# Editing a minibinder against FliW

The binder covers a patch of the flagellar assembly factor FliW, from Spirochaetota, made of several loops, a short helical stretch and some strands, including an exposed strand edge. It is a 63-residue minibinder that meets this surface with two helices, loops and strands of its own.

Target sequence: MNEKTNSFNSARFGKISYSEKQTVFFKDGLLGFENHRNFFVFIQGNDSVFYYLQSLDDPGLVFIISDPRLFVPDYALVVSNQDFEELAIENESDLEHWVIITVPEKLENMTANLQGPVIINKKNRQGKQVISLKDDYTTKYKIIRENQK

Starting binder: MKESARELLERLLFEGFTKSKLKEFFEKLAEELEENNPDYDAFIEESEEGGMSIDLRPKKKEN

Predicted complex (target, then binder):
């Protein structure tokens, strides 16, 4: 059985094929992008630590996301019960969590937003960017750490 | 002409950024930091839990 695919012209990547299983609906959008609700998630190549969250509403809007445990192995997802209920998560196995990666002009300043994880319910394809209840997480965690004296 | 750390990053983001390539990228960036900061040495340190850092240590005058 062939899986249905759609085509989308990303400003950064050109024509991309994606399936409906890759789509995510963000009822409240993302922080700073509340009017952008329809996205899909894809990778380049066959294996990658970085994924892309491409807006279907704006071809020029794409986020780099990653599993935060690649940089913070003991990263803990600590979110409110209300956020869990809004996503209708029934089992933890249906839950994915990601952090947005920012790549600035100076690469040593690449950051992960540990305080604002993106949570996706794989079963219903709904997503929400939440504010972590863990008080030591920052929005600009440097993933390339420099130790200077 | 050598591939810059930014050129390597962009290529890997486009082609696929495996975990082993993440280490390769950090190594390239450390090299560039050393080249751009001649009074420093750059060292890569890897934690037991898989995190990496680049440690810039000032070169000391001997004497």
């Amino acid at each position: 059985m062939n899986e249905k695919t759609n085509s989308f012209n990303s400003a950064r990547f050109g024509k991309i094929s994606y399936s409906e299983k890759q789509t995510v609906f963000f009822k409240d959008g993302l922080l700073g992008f509340e009017n952008h609700r329809n996205f899909f998630v894809f990778i380049q190549g066959n294996d990658s630590v970085f994924y892309y969250l491409q807006s279907l509403d704006d071809p020029g809007l794409v986020f780099i996301i990653s599993d935060p445990r690649l940089f913070v192995p003991d990263y803990a997802l600590v979110v409110s019960n209300q956020d869990f209920e809004e996503l209708a998560i029934e089992n933890e196995s249906d839950l994915e969590h990601w952090v947005i990666i920012t790549v600035p002009e100076k690469l040593e300043n690449m950051t992960a937003n540990l305080q604002g994880p993106v949570i996706i319910n794989k079963k219903n394809r709904q997503g929400k960017q939440v504010i972590s209840l863990k008080d030591d997480y920052t929005t600009k965690y440097k993933i390339i750490r420099e130790n200077q004296k | 002409m050598k591939e810059s750390a930014r050129e390597l990053l962009e290529r890997l983001l486009f082609e696929g950024f495996t975990k082993s390539k993440l280490k390769e990228f950090f190594e390239k960036l450390a090299e560039e930091l050393e080249e751009n900061n001649p009074d420093y040495d750059a060292f890569i340190e890897e934690s037991e839990e898989g995190g990496m850092s680049i440690d810039l240590r000032p070169k000391k005058k001997e004497n």

Every structure and outcome here comes from computation, with nothing measured in an assay. Each trial edits the binder and is compared with the baseline, the best design up to that point.

## Trial 1: Leu9 to Gln

Leu9, in the binder's first helix, grazes the target's Val103 and Leu107. Can polar glutamine take its place?

Result: A large predicted loss. The complex can no longer be modelled reliably. Despite its light contact, leucine probably helps complete a hydrophobic patch.

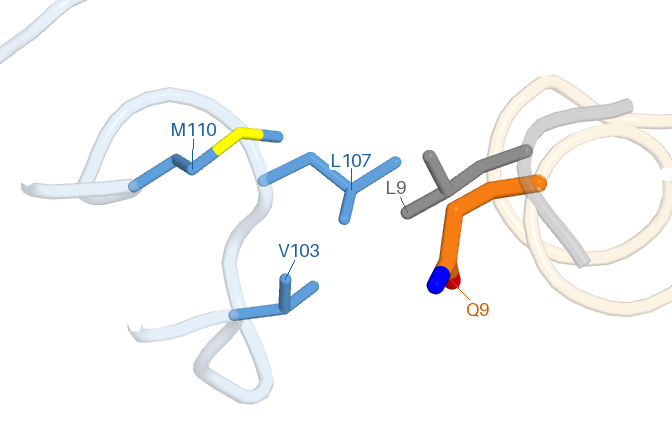
Leu9 to Gln beside Val103, Leu107 and Met110, with the old side chain gray, the new one orange and target residues blue. Here and below, any dashes link polar atoms that lie close in one sampled model; the text follows the consensus of the predictions, so the two can differ.

## Trial 2: Arg6 to Val and Gly51 to Glu

Arg6, in the first helix, hydrogen-bonds to the target's backbone at Pro104 and Glu105 and rests on Leu107. Gly51, in the binder's second strand, has no consistent partner. What happens when both change?

Result: The calculation strongly disfavors the pair, and the binder's placement becomes uncertain. Valine cannot make arginine's hydrogen bonds, and glutamate adds bulk and charge. Either could be responsible.

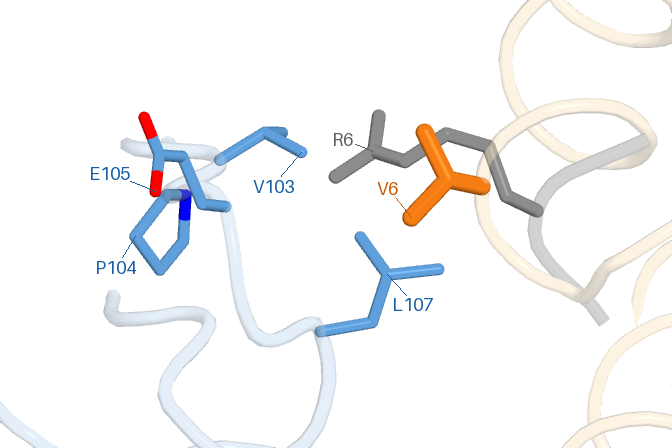
Arg6 to Val near the target's Pro104, Glu105 and Leu107.

## Trial 3: Phe25 to Tyr

Phe25, in the second helix, lies against the target's Leu107 and Met110. Is there room for a hydroxyl?

Result: The design ranks lower, with no dependable binding geometry. Burying a polar group among these greasy side chains is a plausible cost.

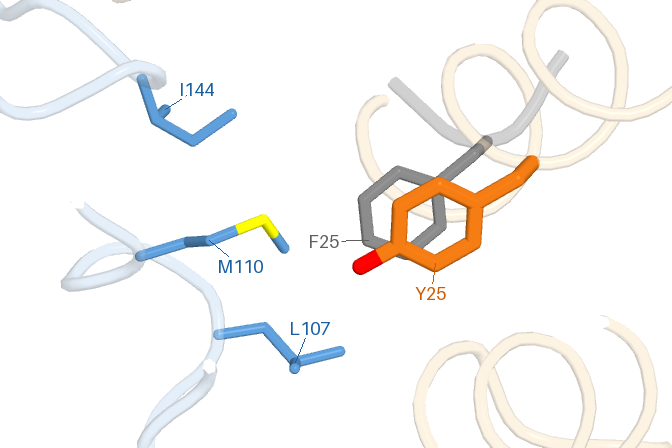
Phe25 to Tyr with the target's Leu107, Met110 and Ile144.

## Trial 4: Phe17 to Met

Phe17, in a binder loop, makes backbone hydrogen bonds with the target's Ser48 and Val49 and leans on Phe50. How does a flexible chain compare with the ring?

Result: Methionine is predicted to boost binding and joins the baseline. It may settle against Phe50 more easily, but the contacts are unchanged and do not explain the gain.

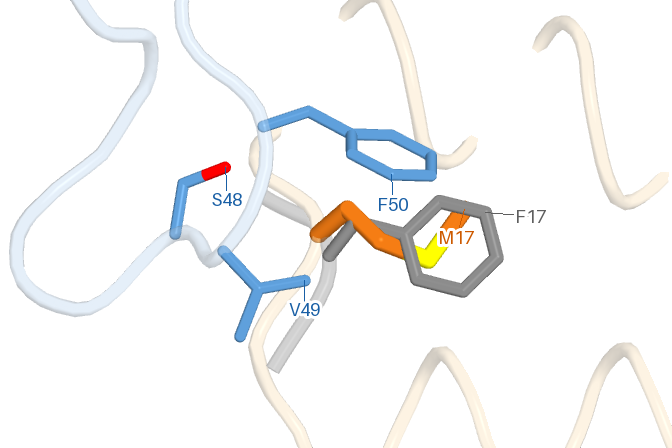
Phe17 to Met beside the target's Ser48, Val49 and Phe50.

## Trial 5: Glu10 to Leu

Glu10, in the first helix, forms a salt bridge with the target's Arg12. What does a hydrophobic residue do here?

Result: The edit is expected to reduce affinity. Leucine only brushes Arg12, and a greasy side chain probably suits this charged neighborhood less well than an acidic one.

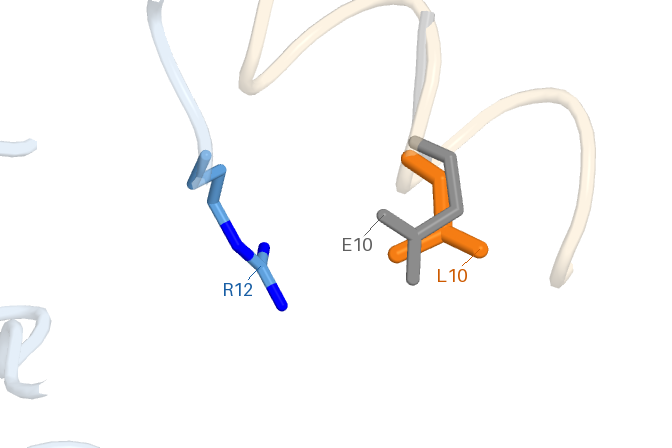
Glu10 to Leu next to the target's Arg12.

## Trial 6: Glu15 to Phe

Glu15, also in the first helix, sits at the fringe of the target's Gln44 and Gly45. Does a large ring change anything?

Result: The ranking is essentially level, so Glu15 stays. Phenylalanine is just as marginal a contact, suggesting this position has little to grip.

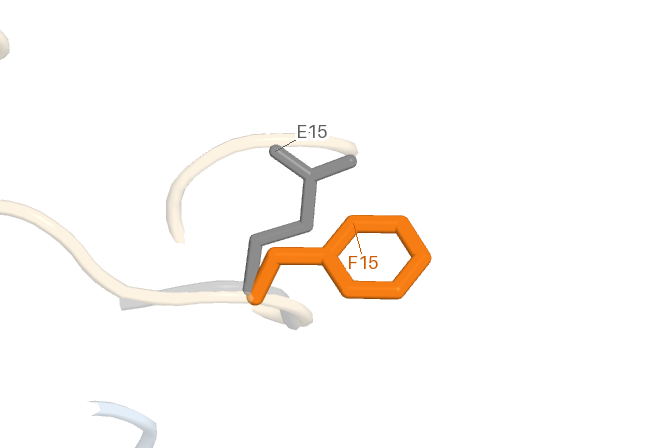
Glu15 to Phe, with no target residue near enough to draw.

## Trial 7: Gly51 to Ala and Asp55 to Glu

In the current baseline, Gly51 skims the target's Arg69, Leu70 and Pro73. Asp55, on the same binder strand, touches and hydrogen-bonds to the target's Asn147. What comes of adding a carbon to each?

Result: A predicted gain, and both edits are carried forward. Ala51 nestles against Phe71 and Pro73, Glu55 keeps the Asn147 contacts, and the binder's Lys19 now reaches the target's Val49 and Leu70. The methyl may fill a small hollow, though neither edit is tested alone.

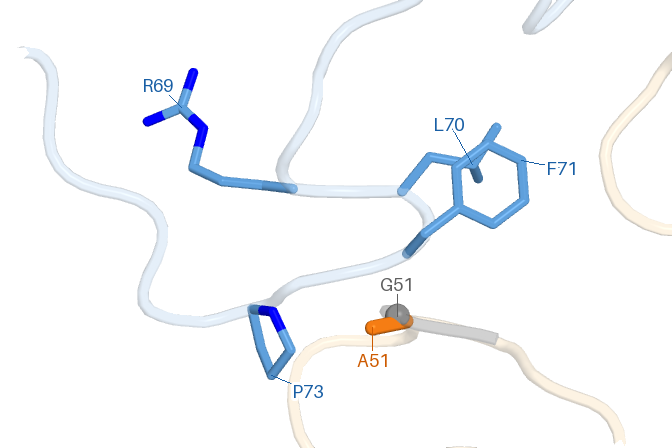
Gly51 to Ala among the target's Arg69, Leu70, Phe71 and Pro73.

## Trial 8: Arg6 to Lys and Arg57 to Gln

Arg6 bonds to the target's Pro104 and Glu105 backbone and touches Glu105 and Leu107. Arg57, in the second strand, rests on the target's Asn147. How do these polar replacements fare?

Result: The calculation has no real preference, and the baseline stands. Lys6 retains only Leu107, while Gln57 still meets Asn147 and the binder's Glu55 loses its packing there. Arg6's hydrogen bonds appear dispensable, at least in this pairing.

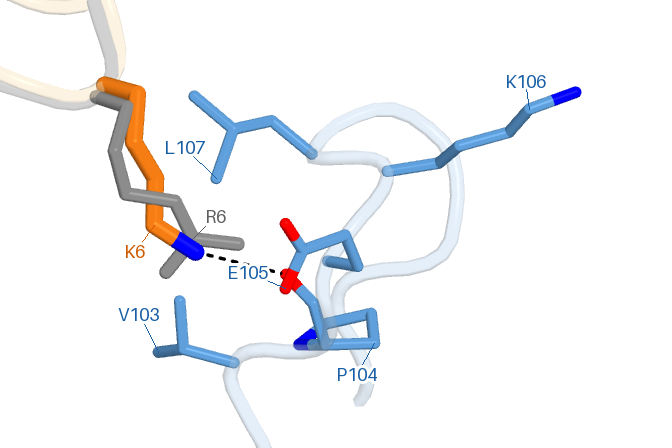
Arg6 to Lys by the target's loop from Val103 to Leu107.

## Trial 9: Arg57 to Ile

With Arg57 again resting on the target's Asn147, what does a branched hydrophobic residue do?

Result: Predicted binding hardly moves, and the edit is not kept. Ile57 mostly withdraws from Asn147, and the binder's Glu55 shifts its packing to the target's Arg145. This end of the strand seems tolerant.

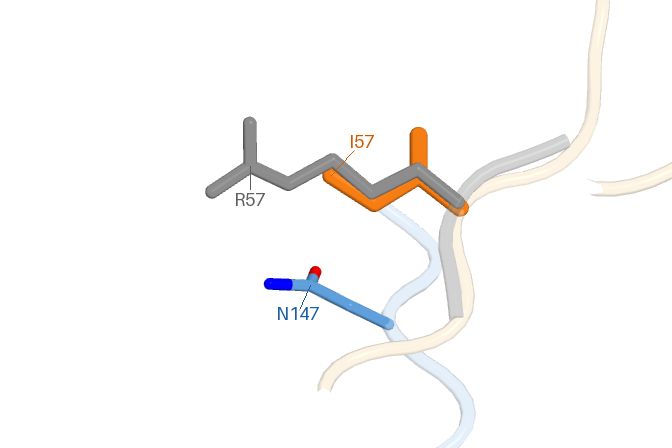
Arg57 to Ile near the target's Asn147.

## Trial 10: Asn37 to Tyr

Asn37, in the loop after the second helix, makes no lasting target contact. Does a longer, aromatic side chain matter?

Result: Tyrosine is favored by the calculation and enters the baseline. It lies against the target's Glu108 and hydrogen-bonds to it. The extra reach probably lets an idle position contribute.

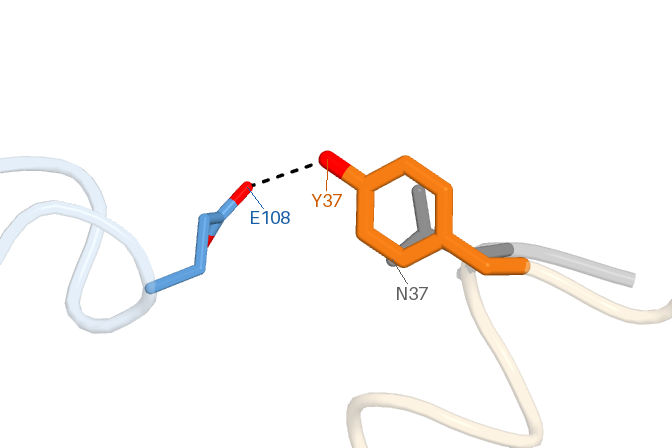
Asn37 to Tyr beside the target's Glu108.

## Trial 11: Leu9 to His

Leu9 now sits against the target's Val103. Can a polar ring serve there?

Result: The design ranks far lower. His9 still touches Val103, but the binder's Lys19 loses the target's Val49. Together with glutamine, this suggests that position 9 needs hydrophobic character as well as contact.

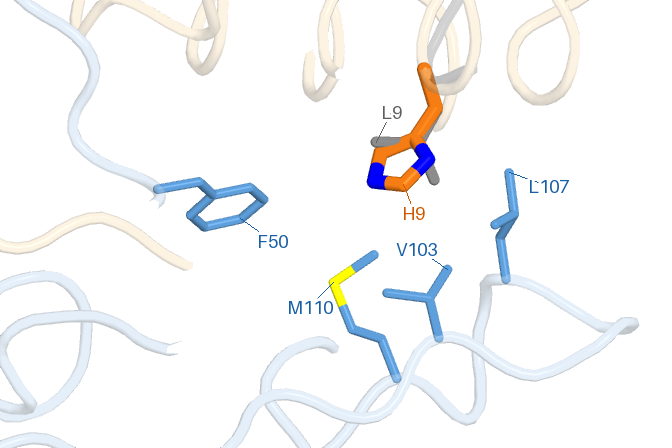
Leu9 to His with the target's Phe50, Val103, Leu107 and Met110.

## Trial 12: Asn36 to Lys

Asn36, at the end of the second helix, has no regular target partner. What does a positive charge bring?

Result: No appreciable predicted change, so Asn36 remains. Lys36 forms a salt bridge with the target's Glu108 but also approaches its Lys106. Attraction and repulsion may cancel.

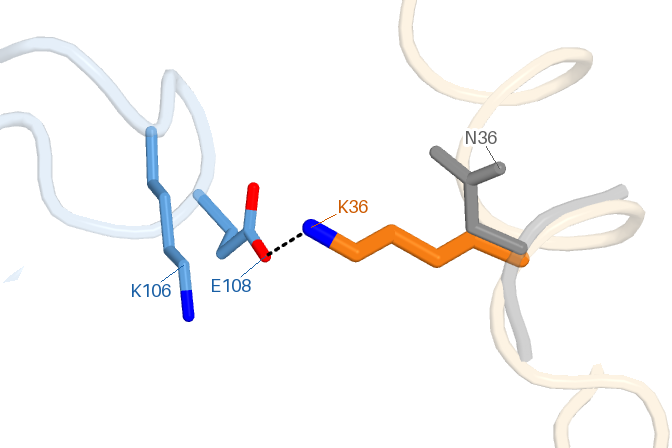
Asn36 to Lys near the target's Lys106 and Glu108.

## Trial 13: Leu8 to Met and Glu10 to Asp

In the first helix, Leu8 does not engage the target, while Glu10 pairs with the target's Arg12. What follows from swapping one and shortening the other?

Result: The pair ranks about even and is set aside. Neither new residue holds a target contact, and the binder's Leu9 slips off the target's Val103. The salt bridge thus looks optional, and leucine's earlier cost at position 10 may reflect lost charge or polarity.

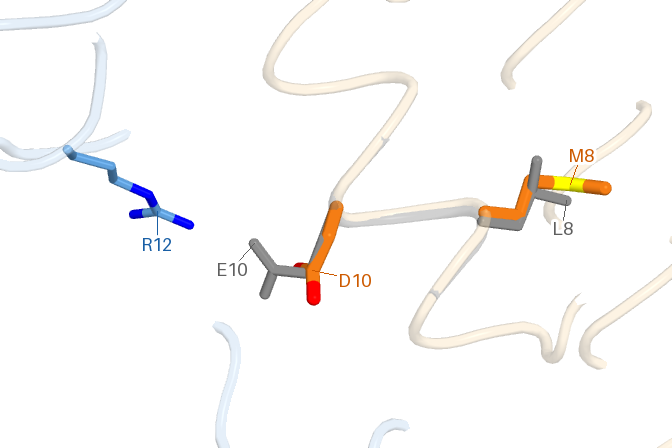
Glu10 to Asp and Leu8 to Met, with the target's Arg12.

## Trial 14: Glu15 to Ser and Ile54 to Val

Glu15 lightly touches the target's Gln44 and Gly45. Ile54, in the second strand, meets the target's Ile144 and pairs backbones with Arg145. Does trimming both register?

Result: The predicted effect is neutral, leaving the baseline in place. Both replacements keep those contacts, as might be expected when valine shares isoleucine's taste for strands. The binder's Phe26 gains the target's Phe71, while its Leu9 and Ser47 lose Val103 and Pro73, respectively.

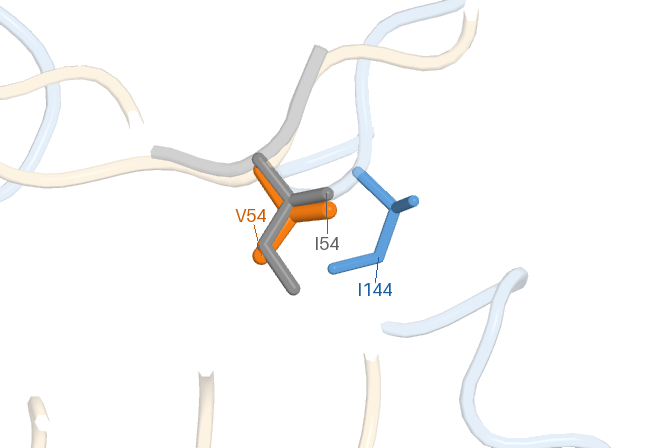
Ile54 to Val against the target's Ile144.

## Trial 15: Ala51 to Leu

Ala51 fits against the target's Phe71 and Pro73. How does a bigger hydrophobic side chain behave?

Result: Leucine is predicted to diminish binding sharply. It contacts Leu70 and Phe71, and the binder's Phe26 gains the target's Ile144. However, the binder's Lys19 and Leu22 lose Leu70, and its Tyr37 loses packing on the target's Glu108. The bulk probably wedges the binder out of position.

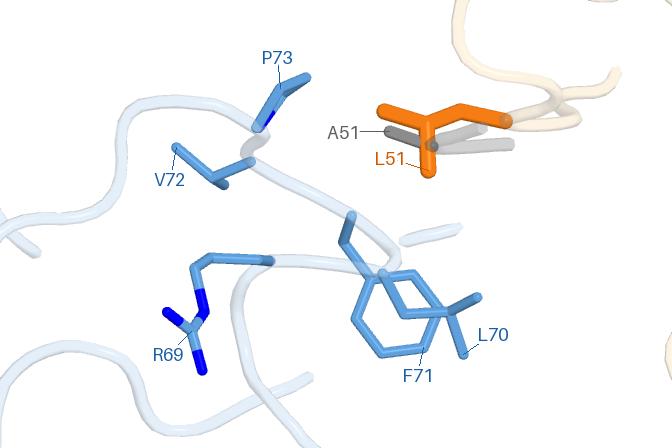
Ala51 to Leu beside the target's Arg69 through Pro73.

## Trial 16: Leu22 to Ser

Leu22, in the second helix, presses on the target's Leu70. Will a small polar residue do?

Result: Serine is heavily disfavored, and the calculation finds no trustworthy arrangement of the complex. The edit likely leaves a hydrophobic gap and may also weaken the binder's own core.

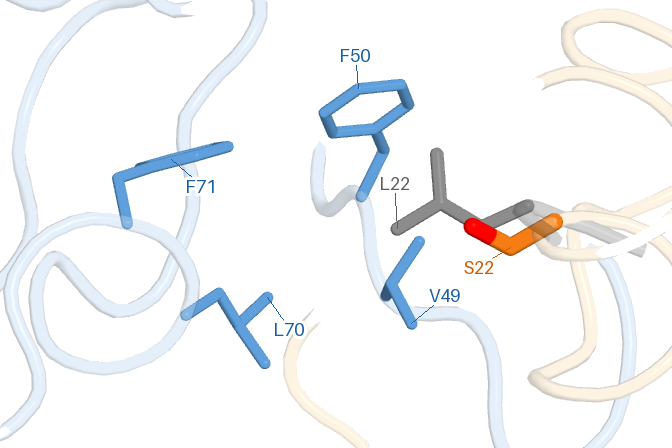
Leu22 to Ser with the target's Val49, Phe50, Leu70 and Phe71.

## Trial 17: Phe14 to Leu and Ala51 to Ser

Phe14, in the first helix, lies on the target's Phe13 and has a backbone hydrogen bond with Gln44. Ala51 touches the target's Phe71 and Pro73. What do leucine and serine change?

Result: The ranking holds roughly steady, and neither is adopted. Leu14 preserves its contacts and Ser51 keeps only Pro73, while the binder's Leu9 and Ser47 lose the target's Val103 and Pro73, respectively. Small size may matter more than polarity at position 51.

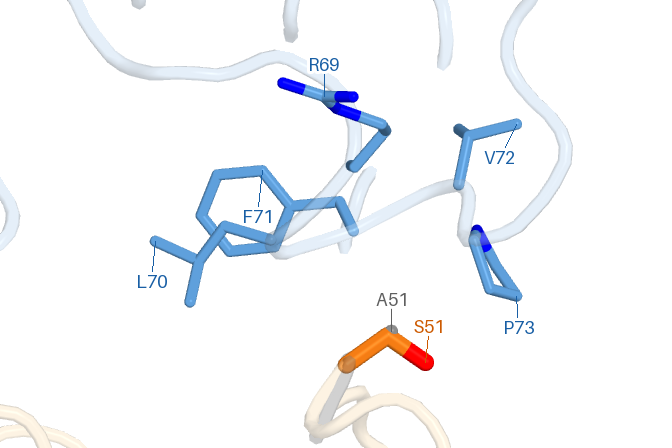
Ala51 to Ser beside the target's Arg69 through Pro73.

## The final design

The best design is the baseline set in trial 10, carrying Phe17 to Met, Gly51 to Ala, Asp55 to Glu and Asn37 to Tyr. It ranks far above the start, with a confidently predicted interface.

Final binder: MKESARELLERLLFEGMTKSKLKEFFEKLAEELEENYPDYDAFIEESEEGAMSIELRPKKKEN

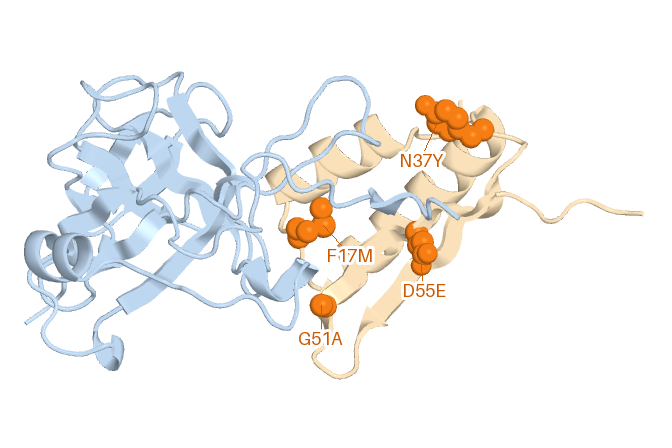
The final complex, with the target pale blue, the binder pale orange and changed side chains as orange spheres.

## What FliW wants from a binder

The predictions favor hydrophobic side chains at binder positions 9, 22 and 25: leucine near the target's Val103, leucine on Leu70, and phenylalanine on Leu107 and Met110. Every more polar replacement tried at these positions ranks lower.

They also favor methionine at 17 against the target's Phe50, tyrosine at 37 reaching Glu108, and a small residue at 51 near Phe71 and Pro73, where alanine is kept along with Glu55. Bulk at 51 is best avoided, as is leucine in place of the acid at 10.

In the model, binder residues 17, 52, 54 and 56 pair backbones with the target's Val49, Leu70, Arg145 and Asn147. The binder's Leu13 and Leu29 add hydrophobic packing, though neither is tested. Positions 15, 36 and 57 look permissive, and conservative swaps at 6, 8, 14 and 54 are tolerated in the combinations tried.